Researcher: The target is an oxidative damage protection protein from Gemmatimonadota.

Target sequence: MAGSSGTSALQCVRCDKPDRQPISRAPFPNDLGQRLVAEICLECWDEWKQRQMLLINHYGLNVRDPRAREFLVSNLRSFLFAEGDDQAEIDTSKEGNVNW

Starting nanobody sequence, numbered sequentially along the chain: EVQLVESGGGLVQPGGSLRLSCAASGFTVSISIMAWYRQAPGKGRELVAGIDKNGLKVYADSVKGRFTISRDNAKNTLYLQMNSLRPEDTAVYYCAAFLLVPSTGRVKDHWGQGTLVTVSS

Modelled complex:
């Protein structure tokens, strides 16, 4: 793959800052990958990668397992795009919801 | 109820050190994903360090070799040792826990109220 023009400034939807460096290549070969390159800055993507490492190690995830991939993609969408209605209205009390 | 209370912030000169503490209640630190984030004025919140139940530690590149995340299981407390502090480390530092919500299968972020670290001469 040629190192073509991927350095244009972007407004990252997660950090909401202008003039961000985009991700240099799509991490997935699908619409999500295209969306990530178009909308998420490299710094926010690197934060997700660090979060992903913690999730994989903590839960002992096998990334070749479709269920683990689905878990990671679901959490990616929540983390980077704020998708999924998960906490503020329902889960503010949080008692008994810890899985330990 | 999950609670996270940070302490240990303050004013320090460049090159100095601080140790932040995060007292946790309502869950067990030693079996949880715990992290420190920081937010500088006019900027977004960024990961500083994280630790999981297996002892894997992750750090932002900007703090590697200077900051150390750790925990004390008996006290249910998370720590951040910050050495060789620089003016760019000035921020409000937040303790975070990433806890699984069984009904959704998603991890929910819980945050403390933050402690201010100012690095200035």
């Amino acid at each position: 793959m040629a190192g073509s023009s991927g350095t244009s400034a972007l407004q990252c939807v997660r950090c909401d800052k202008p003039d961000r460096q985009p991700i240099s290549r799509a991490p997935f070969p699908n619409d999500l990958g295209q969306r990530l390159v178009a909308e998420i800055c490299l710094e926010c993507w690197d934060e997700w990668k660090q979060r992903q490492m913690l999730l994989i190690n903590h839960y002992g995830l096998n990334v070749r397992d479709p269920r683990a991939r689905e878990f990671l993609v679901s959490n990616l969408r929540s983390f980077l795009f704020a998708e999924g209605d998960d906490q503020a209205e329902i889960d503010t009390s949080k008692e008994g919801n810890v899985n330990w | 109820e999950v609670q996270l209370v940070e302490s240990g912030g303050g004013l320090v000169q460049p090159g100095g050190s601080l140790r932040l503490s995060c007292a946790a209640s309502g869950f067990t630190v030693s079996i949880s994903i715990m992290a420190w984030y920081r937010q500088a004025p006019g900027k977004g919140r960024e990961l500083v360090a994280g630790i999981d139940k297996n002892g894997l530690k992750v750090y932002a590149d900007s703090v590697k070799g200077r900051f150390t995340i750790s925990r004390d299981n008996a006290k249910n407390t998370l720590y951040l040792q910050m050495n060789s502090l620089r003016p760019e480390d000035t921020a409000v530092y937040y303790c975070a826990a990433f806890l699984l919500v069984p009904s959704t299968g998603r991890v929910k972020d819980h945050w403390g109220q933050g402690t201010l670290v100012t690095v200035s001469s």

Modeller: Nothing here is measured; all structures and effects on binding are computed predictions.

Researcher: The binder's Asp109, in CDR3, forms a salt bridge with target Arg51. Can D109R be regarded as beneficial for engagement?

Modeller: No, it is predicted to be highly detrimental, and no reliable bound arrangement emerges. Reversing the charge probably turns attraction to Arg51 into repulsion. The starting design stays.

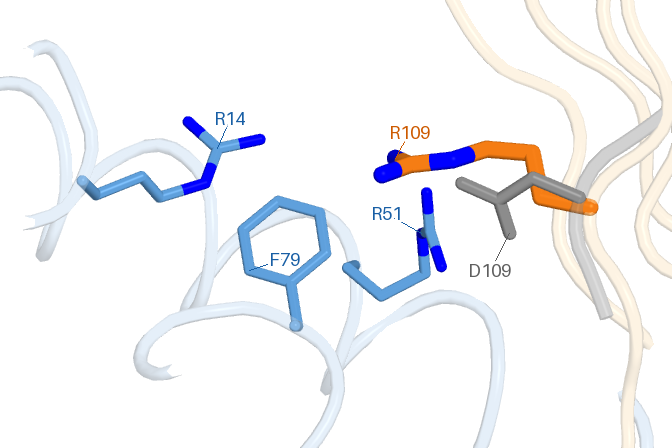
D109R on the earlier pose, with the old side chain gray, the new one orange, and target Arg14, Arg51 and Phe79 blue. Throughout, dashed lines are the polar contacts of just the one model drawn; the description keeps to bonds found in a majority of the models.

Researcher: In CDR2, Leu56 rests against target Asn57. How would L56F change engagement?

Modeller: It strengthens predicted engagement. Phe56 reaches target Met53 and Leu54 as well as Asn57, so a larger hydrophobic side chain may suit this helical surface. This becomes the best design so far.

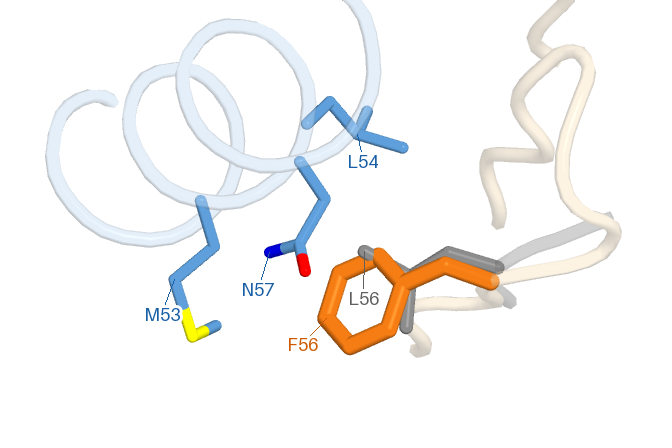
L56F beside target Met53, Leu54 and Asn57.

Researcher: Binder Ile31 grazes target His58, Asp52 hydrogen-bonds to that histidine's backbone, and binder Phe98 and Asp109 both meet target Arg51. Are I31T, D52N, F98Q and D109Y together an upgrade?

Modeller: No, they are a large predicted downgrade, with no dependable placement on the target. Losing the salt bridge is a plausible cause, though any of the four could contribute.

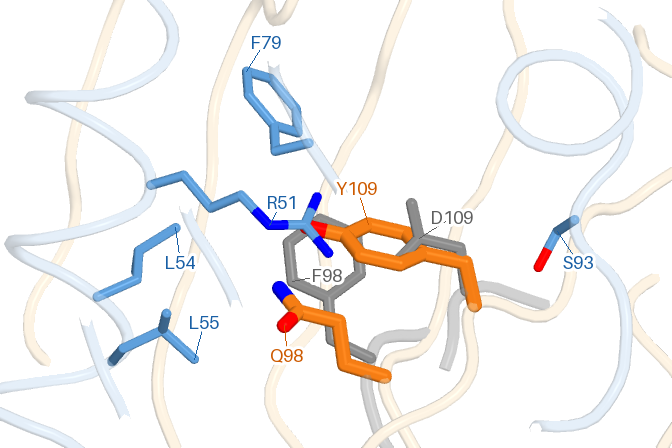
D109Y and F98Q on the earlier pose, near target Arg51, Leu54 and Leu55.

Researcher: Asn54 in CDR2 hydrogen-bonds to the backbone of target Asn57. Is N54Y beneficial?

Modeller: No, it is modelled as detrimental. The tyrosine lies against target His58, which apparently does not repay the loss of the short amide's hydrogen bond.

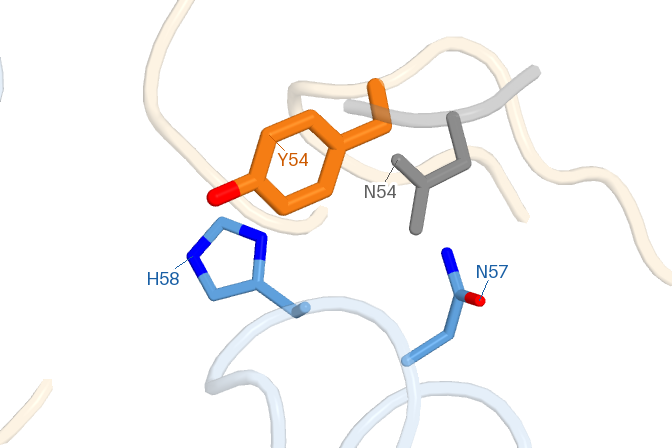
N54Y beside target Asn57 and His58.

Researcher: Binder Lys53 touches target His58 and bonds to it through its own backbone, while Phe98 leans on target Arg51. Binder Ser103 and His110 have no lasting contacts. How would K53N, F98P, S103T and H110T change engagement?

Modeller: They greatly weaken predicted engagement and leave the binder's position uncertain. Proline may distort the base of CDR3, but the substitutions cannot be separated here.

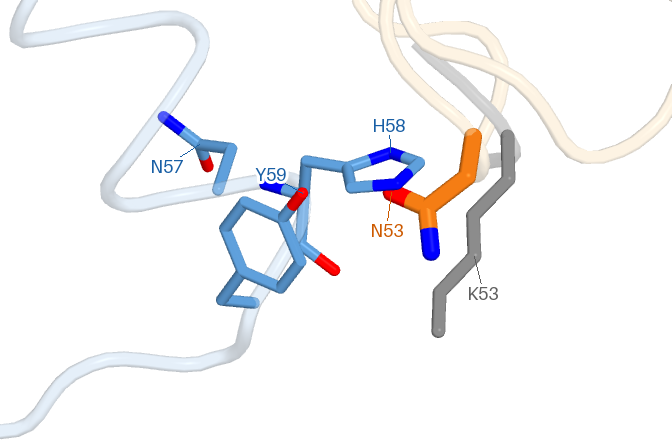
K53N on the earlier pose, with target Asn57, His58 and Tyr59.

Researcher: Is K53N alone, at that same contact with target His58, an upgrade over the best design so far?

Modeller: No, it is a large computed downgrade, again without a convincing complex. It could account for the previous result by itself. Asparagine retains the backbone groups, so lysine's long side chain or its charge probably matters.

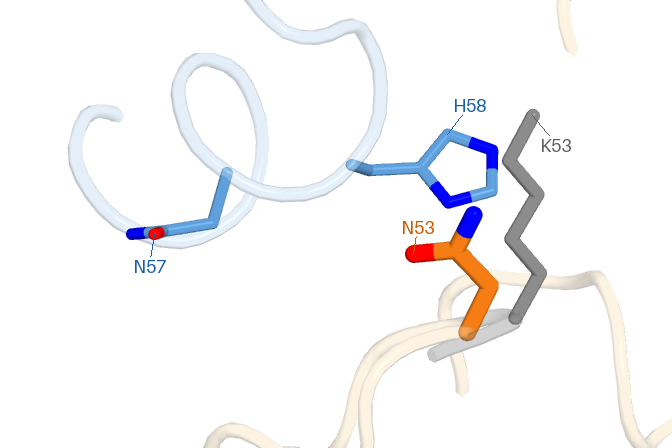
K53N beside target Asn57 and His58.

Researcher: Binder Ser32 and Ile51 brush target His58 and Leu54, respectively. Binder Asp52 bonds to the His58 backbone, and Arg106 touches target Ser74. Can S32K, I51T, D52N and R106S be regarded as beneficial?

Modeller: No, the set is predicted to be very detrimental. With no trustworthy pose, contacts cannot show which substitution is responsible.

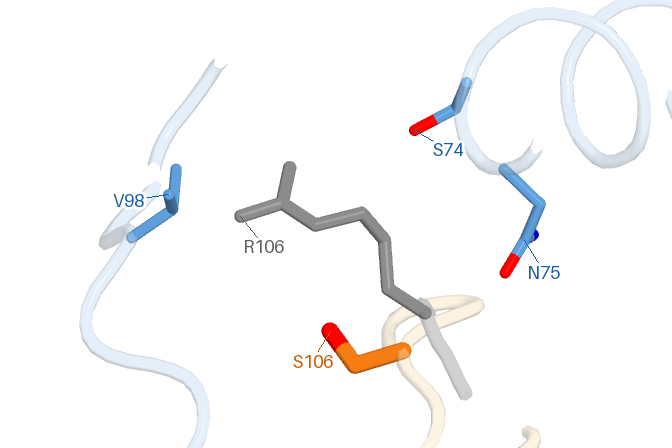
R106S on the earlier pose, with target Ser74, Asn75 and Val98.

Researcher: The binder's Phe56 covers target Met53, Leu54 and Asn57. What would F56M do to engagement?

Modeller: It leaves predicted engagement about unchanged. Met56 keeps only the Asn57 contact, while binder Arg106 gains one with target Ser78. An aromatic ring therefore seems optional, but Phe56 stays.

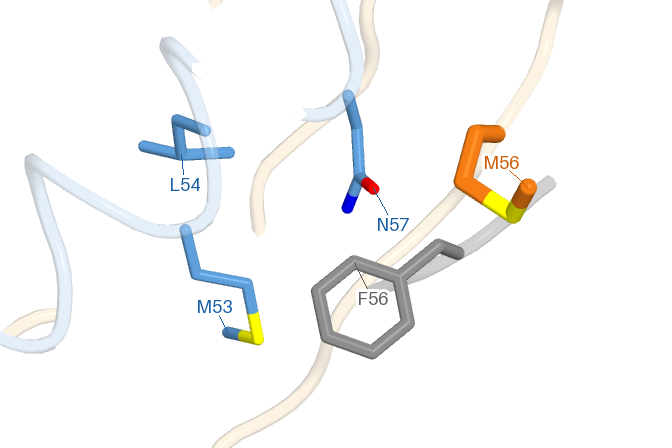
F56M beside target Met53, Leu54 and Asn57.

Researcher: Leu100 in CDR3 lightly contacts target Tyr59 and Phe71. Is L100Q an upgrade?

Modeller: No, it is a modelled downgrade. Gln100 settles against target Tyr59, and binder Arg106 loses its packing with target Ser74. A polar amide probably suits this aromatic patch less well than leucine does.

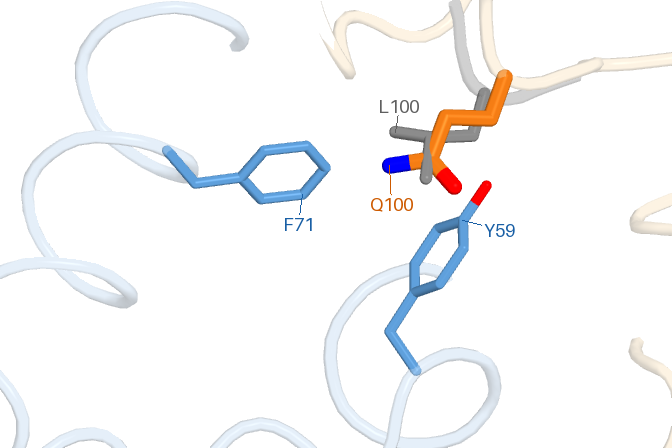
L100Q beside target Tyr59 and Phe71.

Researcher: Arg106 in CDR3 lies against target Ser74. Is R106Y beneficial for engagement?

Modeller: No, it is predicted to be detrimental. Tyrosine spreads across target Ser74, Asn75, Ser78 and Gly84, so it touches more residues yet fares worse. The contacts do not explain why.

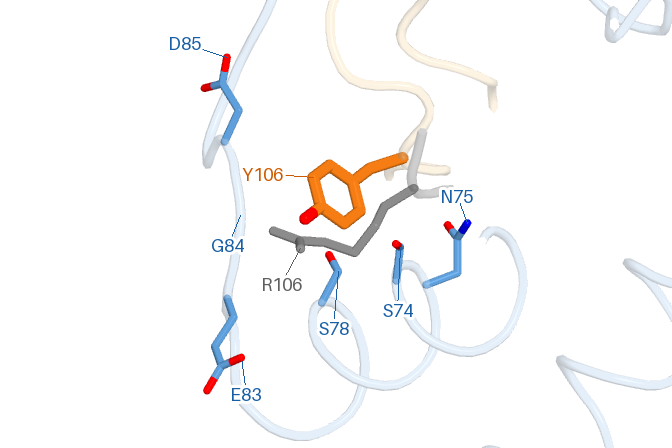
R106Y with the old binder overlaid on the new pose, near target Ser74, Asn75, Ser78 and Gly84.

Researcher: The binder's own Tyr59 makes a backbone hydrogen bond to target Gln50. How would Y59L change engagement?

Modeller: Computed engagement stays much the same. Leu59 only skims Gln50, suggesting that the bond contributes little. The tyrosine is retained.

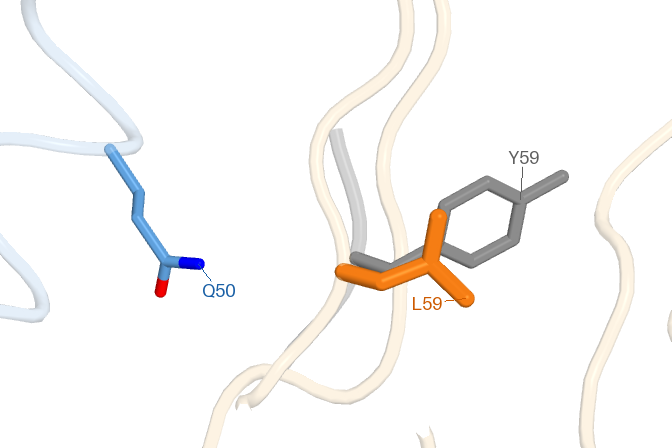
Y59L beside target Gln50.

Researcher: Binder Ser32 grazes target His58, binder Asp52 and Lys53 hydrogen-bond to it, and Asp109 pairs with target Arg51. Are S32T, D52R, K53Q and D109E an upgrade?

Modeller: No, they are a steep predicted downgrade, with no settled binding mode. Arginine might crowd His58, and the longer glutamate might misalign the salt bridge, but neither effect is isolated.

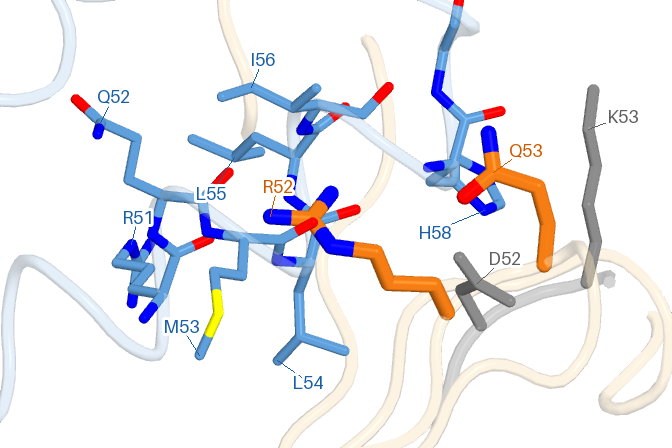
D52R and K53Q on the earlier pose, near target Leu54, Leu55 and His58.

Researcher: Binder Asp52 both presses against target His58 and bonds to its backbone. Can D52T be regarded as beneficial?

Modeller: Yes, it is modelled as beneficial. Thr52 trades that bond for packing with target Leu54 while still touching His58; its methyl group may suit this partly nonpolar spot. Binder Leu100 and Thr104 gain contacts with target Phe71 and Asp86, respectively, although binder Asn54 loses its bond to target Asn57. The best design so far now carries L56F and D52T.

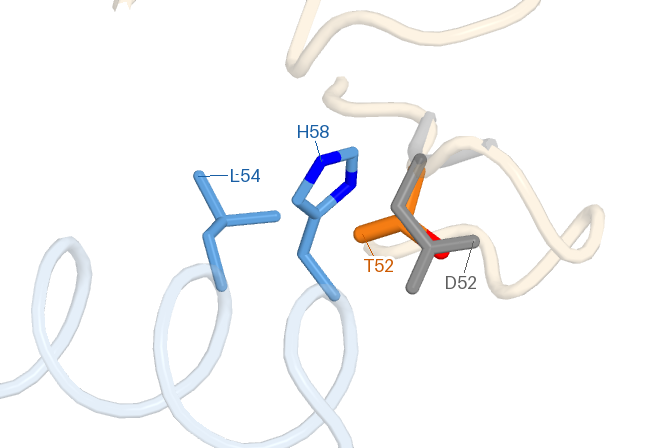
D52T with the old binder overlaid on the new pose, beside target Leu54 and His58.

Researcher: Phe98 in CDR3 rests on target Arg51. How would F98L affect engagement?

Modeller: It leaves predicted engagement essentially unchanged. Leucine keeps the contact, so the ring seems dispensable. Binder Tyr59 and Val107 gain backbone hydrogen bonds to target Gln50 and Arg51, respectively, without evident benefit. Phe98 stays.

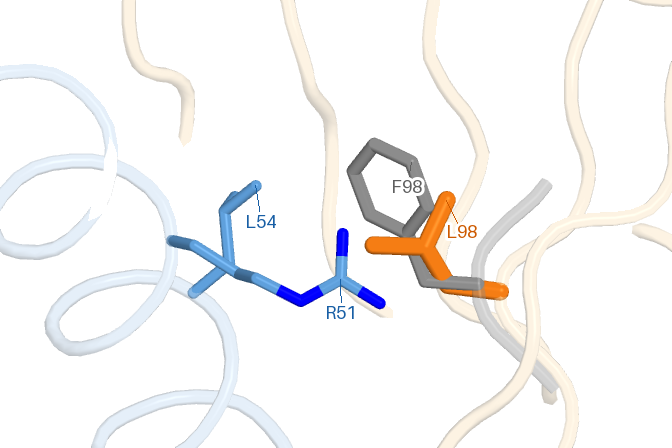
F98L beside target Arg51 and Leu54.

Researcher: Binder Phe56 meets target Met53 and Asn57, and Phe98 meets target Arg51. In CDR3, Thr104 hydrogen-bonds to target Asp86, and the Gly105 backbone to target Asn75. Are F56P, F98R, T104S and G105T an upgrade?

Modeller: No, they are a major computed downgrade, and the docking becomes uncertain. Backbone strain from adding proline or replacing glycine could contribute, as could a positive charge beside Arg51.

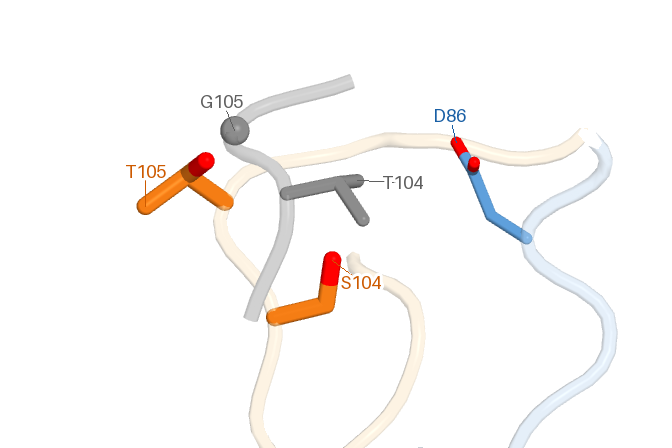
G105T and T104S on the earlier pose, with target Asp86.

Researcher: Binder Asn54 now only brushes target Asn57 and His58. Is N54Y beneficial in this setting?

Modeller: No, it is predicted to be inconsequential, so Asn54 stays. Tyr54 lies against His58 and the binder shifts. Its Thr52 gains packing and a hydrogen bond with target Asn57, and its Leu100 meets target Tyr59, while its Ile31 and Thr104 lose packing with target Glu95 and Asp86. The substitution probably costs less now because Asn54's hydrogen bond is already gone.

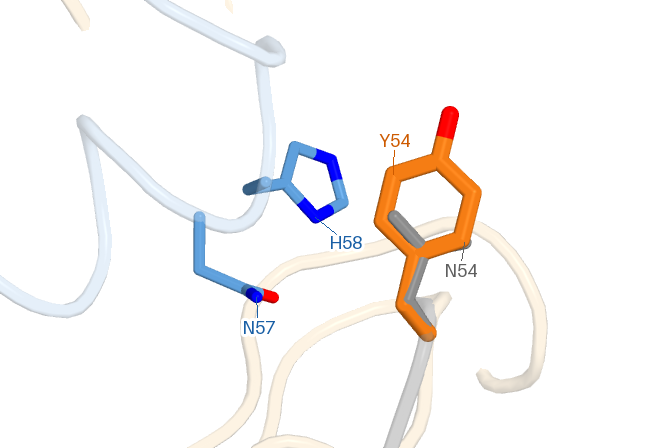
N54Y with the old binder overlaid on the new pose, beside target Asn57 and His58.

Researcher: Binder Phe27 touches target Thr92, Gly50 skims target Leu54, Phe56 covers target Met53 and Asn57, and Phe98 meets target Arg51. How would F27Y, G50D, F56T and F98H change engagement?

Modeller: They sharply weaken modelled engagement, leaving no credible pose. All four add polarity, which may be costly near hydrophobic Met53 and Leu54, but no single cause can be assigned.

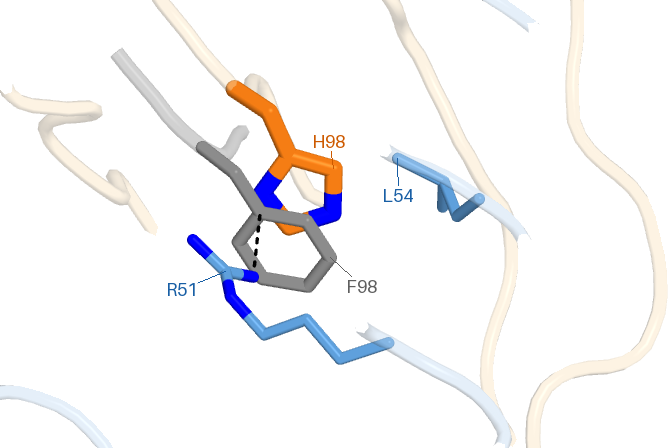
F98H beside target Arg51 and Leu54.

Researcher: Binder Asp109 still pairs with target Arg51. Is D109I an upgrade over the best design so far?

Modeller: No, it is a severe predicted downgrade, without a well-defined complex. Even an uncharged replacement fares badly, suggesting that the salt bridge itself matters.

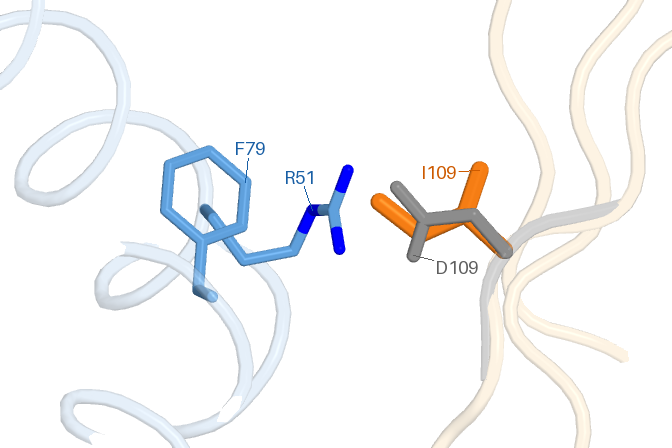
D109I on the earlier pose, with target Arg51 and Phe79.

Researcher: Binder Ile31 touches target Glu95, and Phe98 touches target Arg51. Binder Arg106 hydrogen-bonds to target Ser74 and Gly84, while Val107 meets target Leu55 and bonds through its backbone to target Asn75. Can I31D, F98L, R106L and V107I be regarded as beneficial?

Modeller: Yes, together they are predicted to be beneficial, and all are kept. Asp31 makes a backbone hydrogen bond to target His58, Leu98 stays on Arg51, and Leu106 spans target Ser74, Asn75, Ser78 and Gly84. Ile107 keeps valine's contacts and adds target Tyr59. Binder Asn54 and Tyr59 regain their bonds to target Asn57 and Gln50, while binder Thr104 loses packing with target Asp86. A closer nonpolar fit along CDR3 may help, but no substitution earns the credit alone.

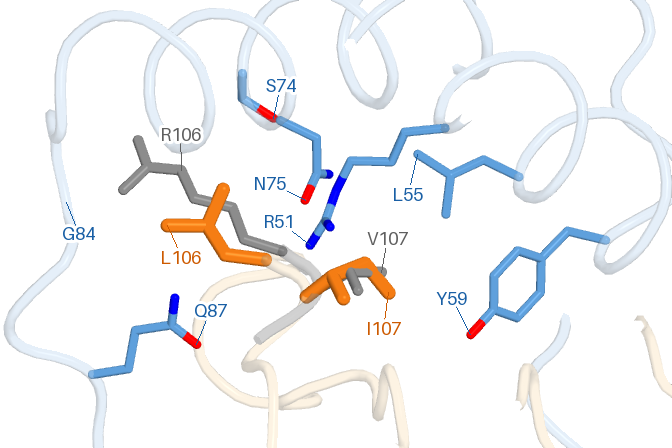
R106L and V107I near target Leu55, Tyr59, Ser74, Asn75 and Gly84.

Researcher: Which design is best overall?

Modeller: That one, carrying I31D, D52T, L56F, F98L, R106L and V107I. It is predicted to bind far better than the start, with a confidently modelled interface.

Final sequence: EVQLVESGGGLVQPGGSLRLSCAASGFTVSDSIMAWYRQAPGKGRELVAGITKNGFKVYADSVKGRFTISRDNAKNTLYLQMNSLRPEDTAVYYCAALLLVPSTGLIKDHWGQGTLVTVSS

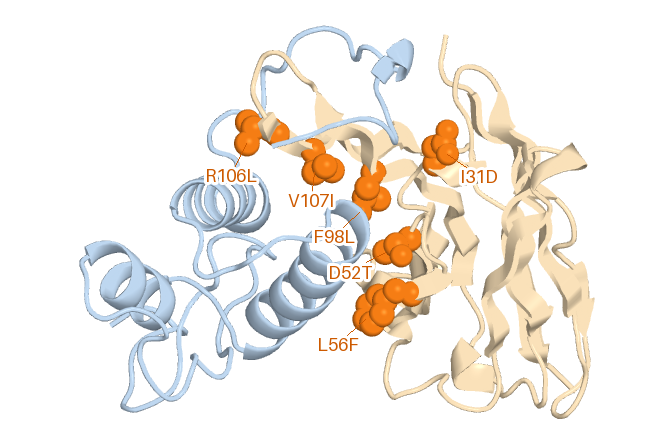
The final complex, with the target pale blue, the binder pale orange and side chains that differ from the start as orange spheres.

Researcher: What does this target want from a binder?

Modeller: The predictions favor two anchors on the binder: Asp109 pairing with target Arg51, and Lys53 against target His58. Around them, they favor mostly nonpolar packing on the target's helices. Binder Ile33 and Val58, never varied, lie on target Leu54, joined by a small threonine at 52. Phenylalanine or methionine suits binder position 56, and phenylalanine or leucine suits 98. Leucine at 100 faces target Tyr59 and Phe71, while binder Asp31, Leu106 and Ile107 are supported only as part of a group.

The predictions argue against removing or reversing the negative charge at binder position 109, and against asparagine at 53, glutamine at 100 or tyrosine at 106. Tyrosine at 54 is also disfavored where it displaces a hydrogen bond to the target's backbone.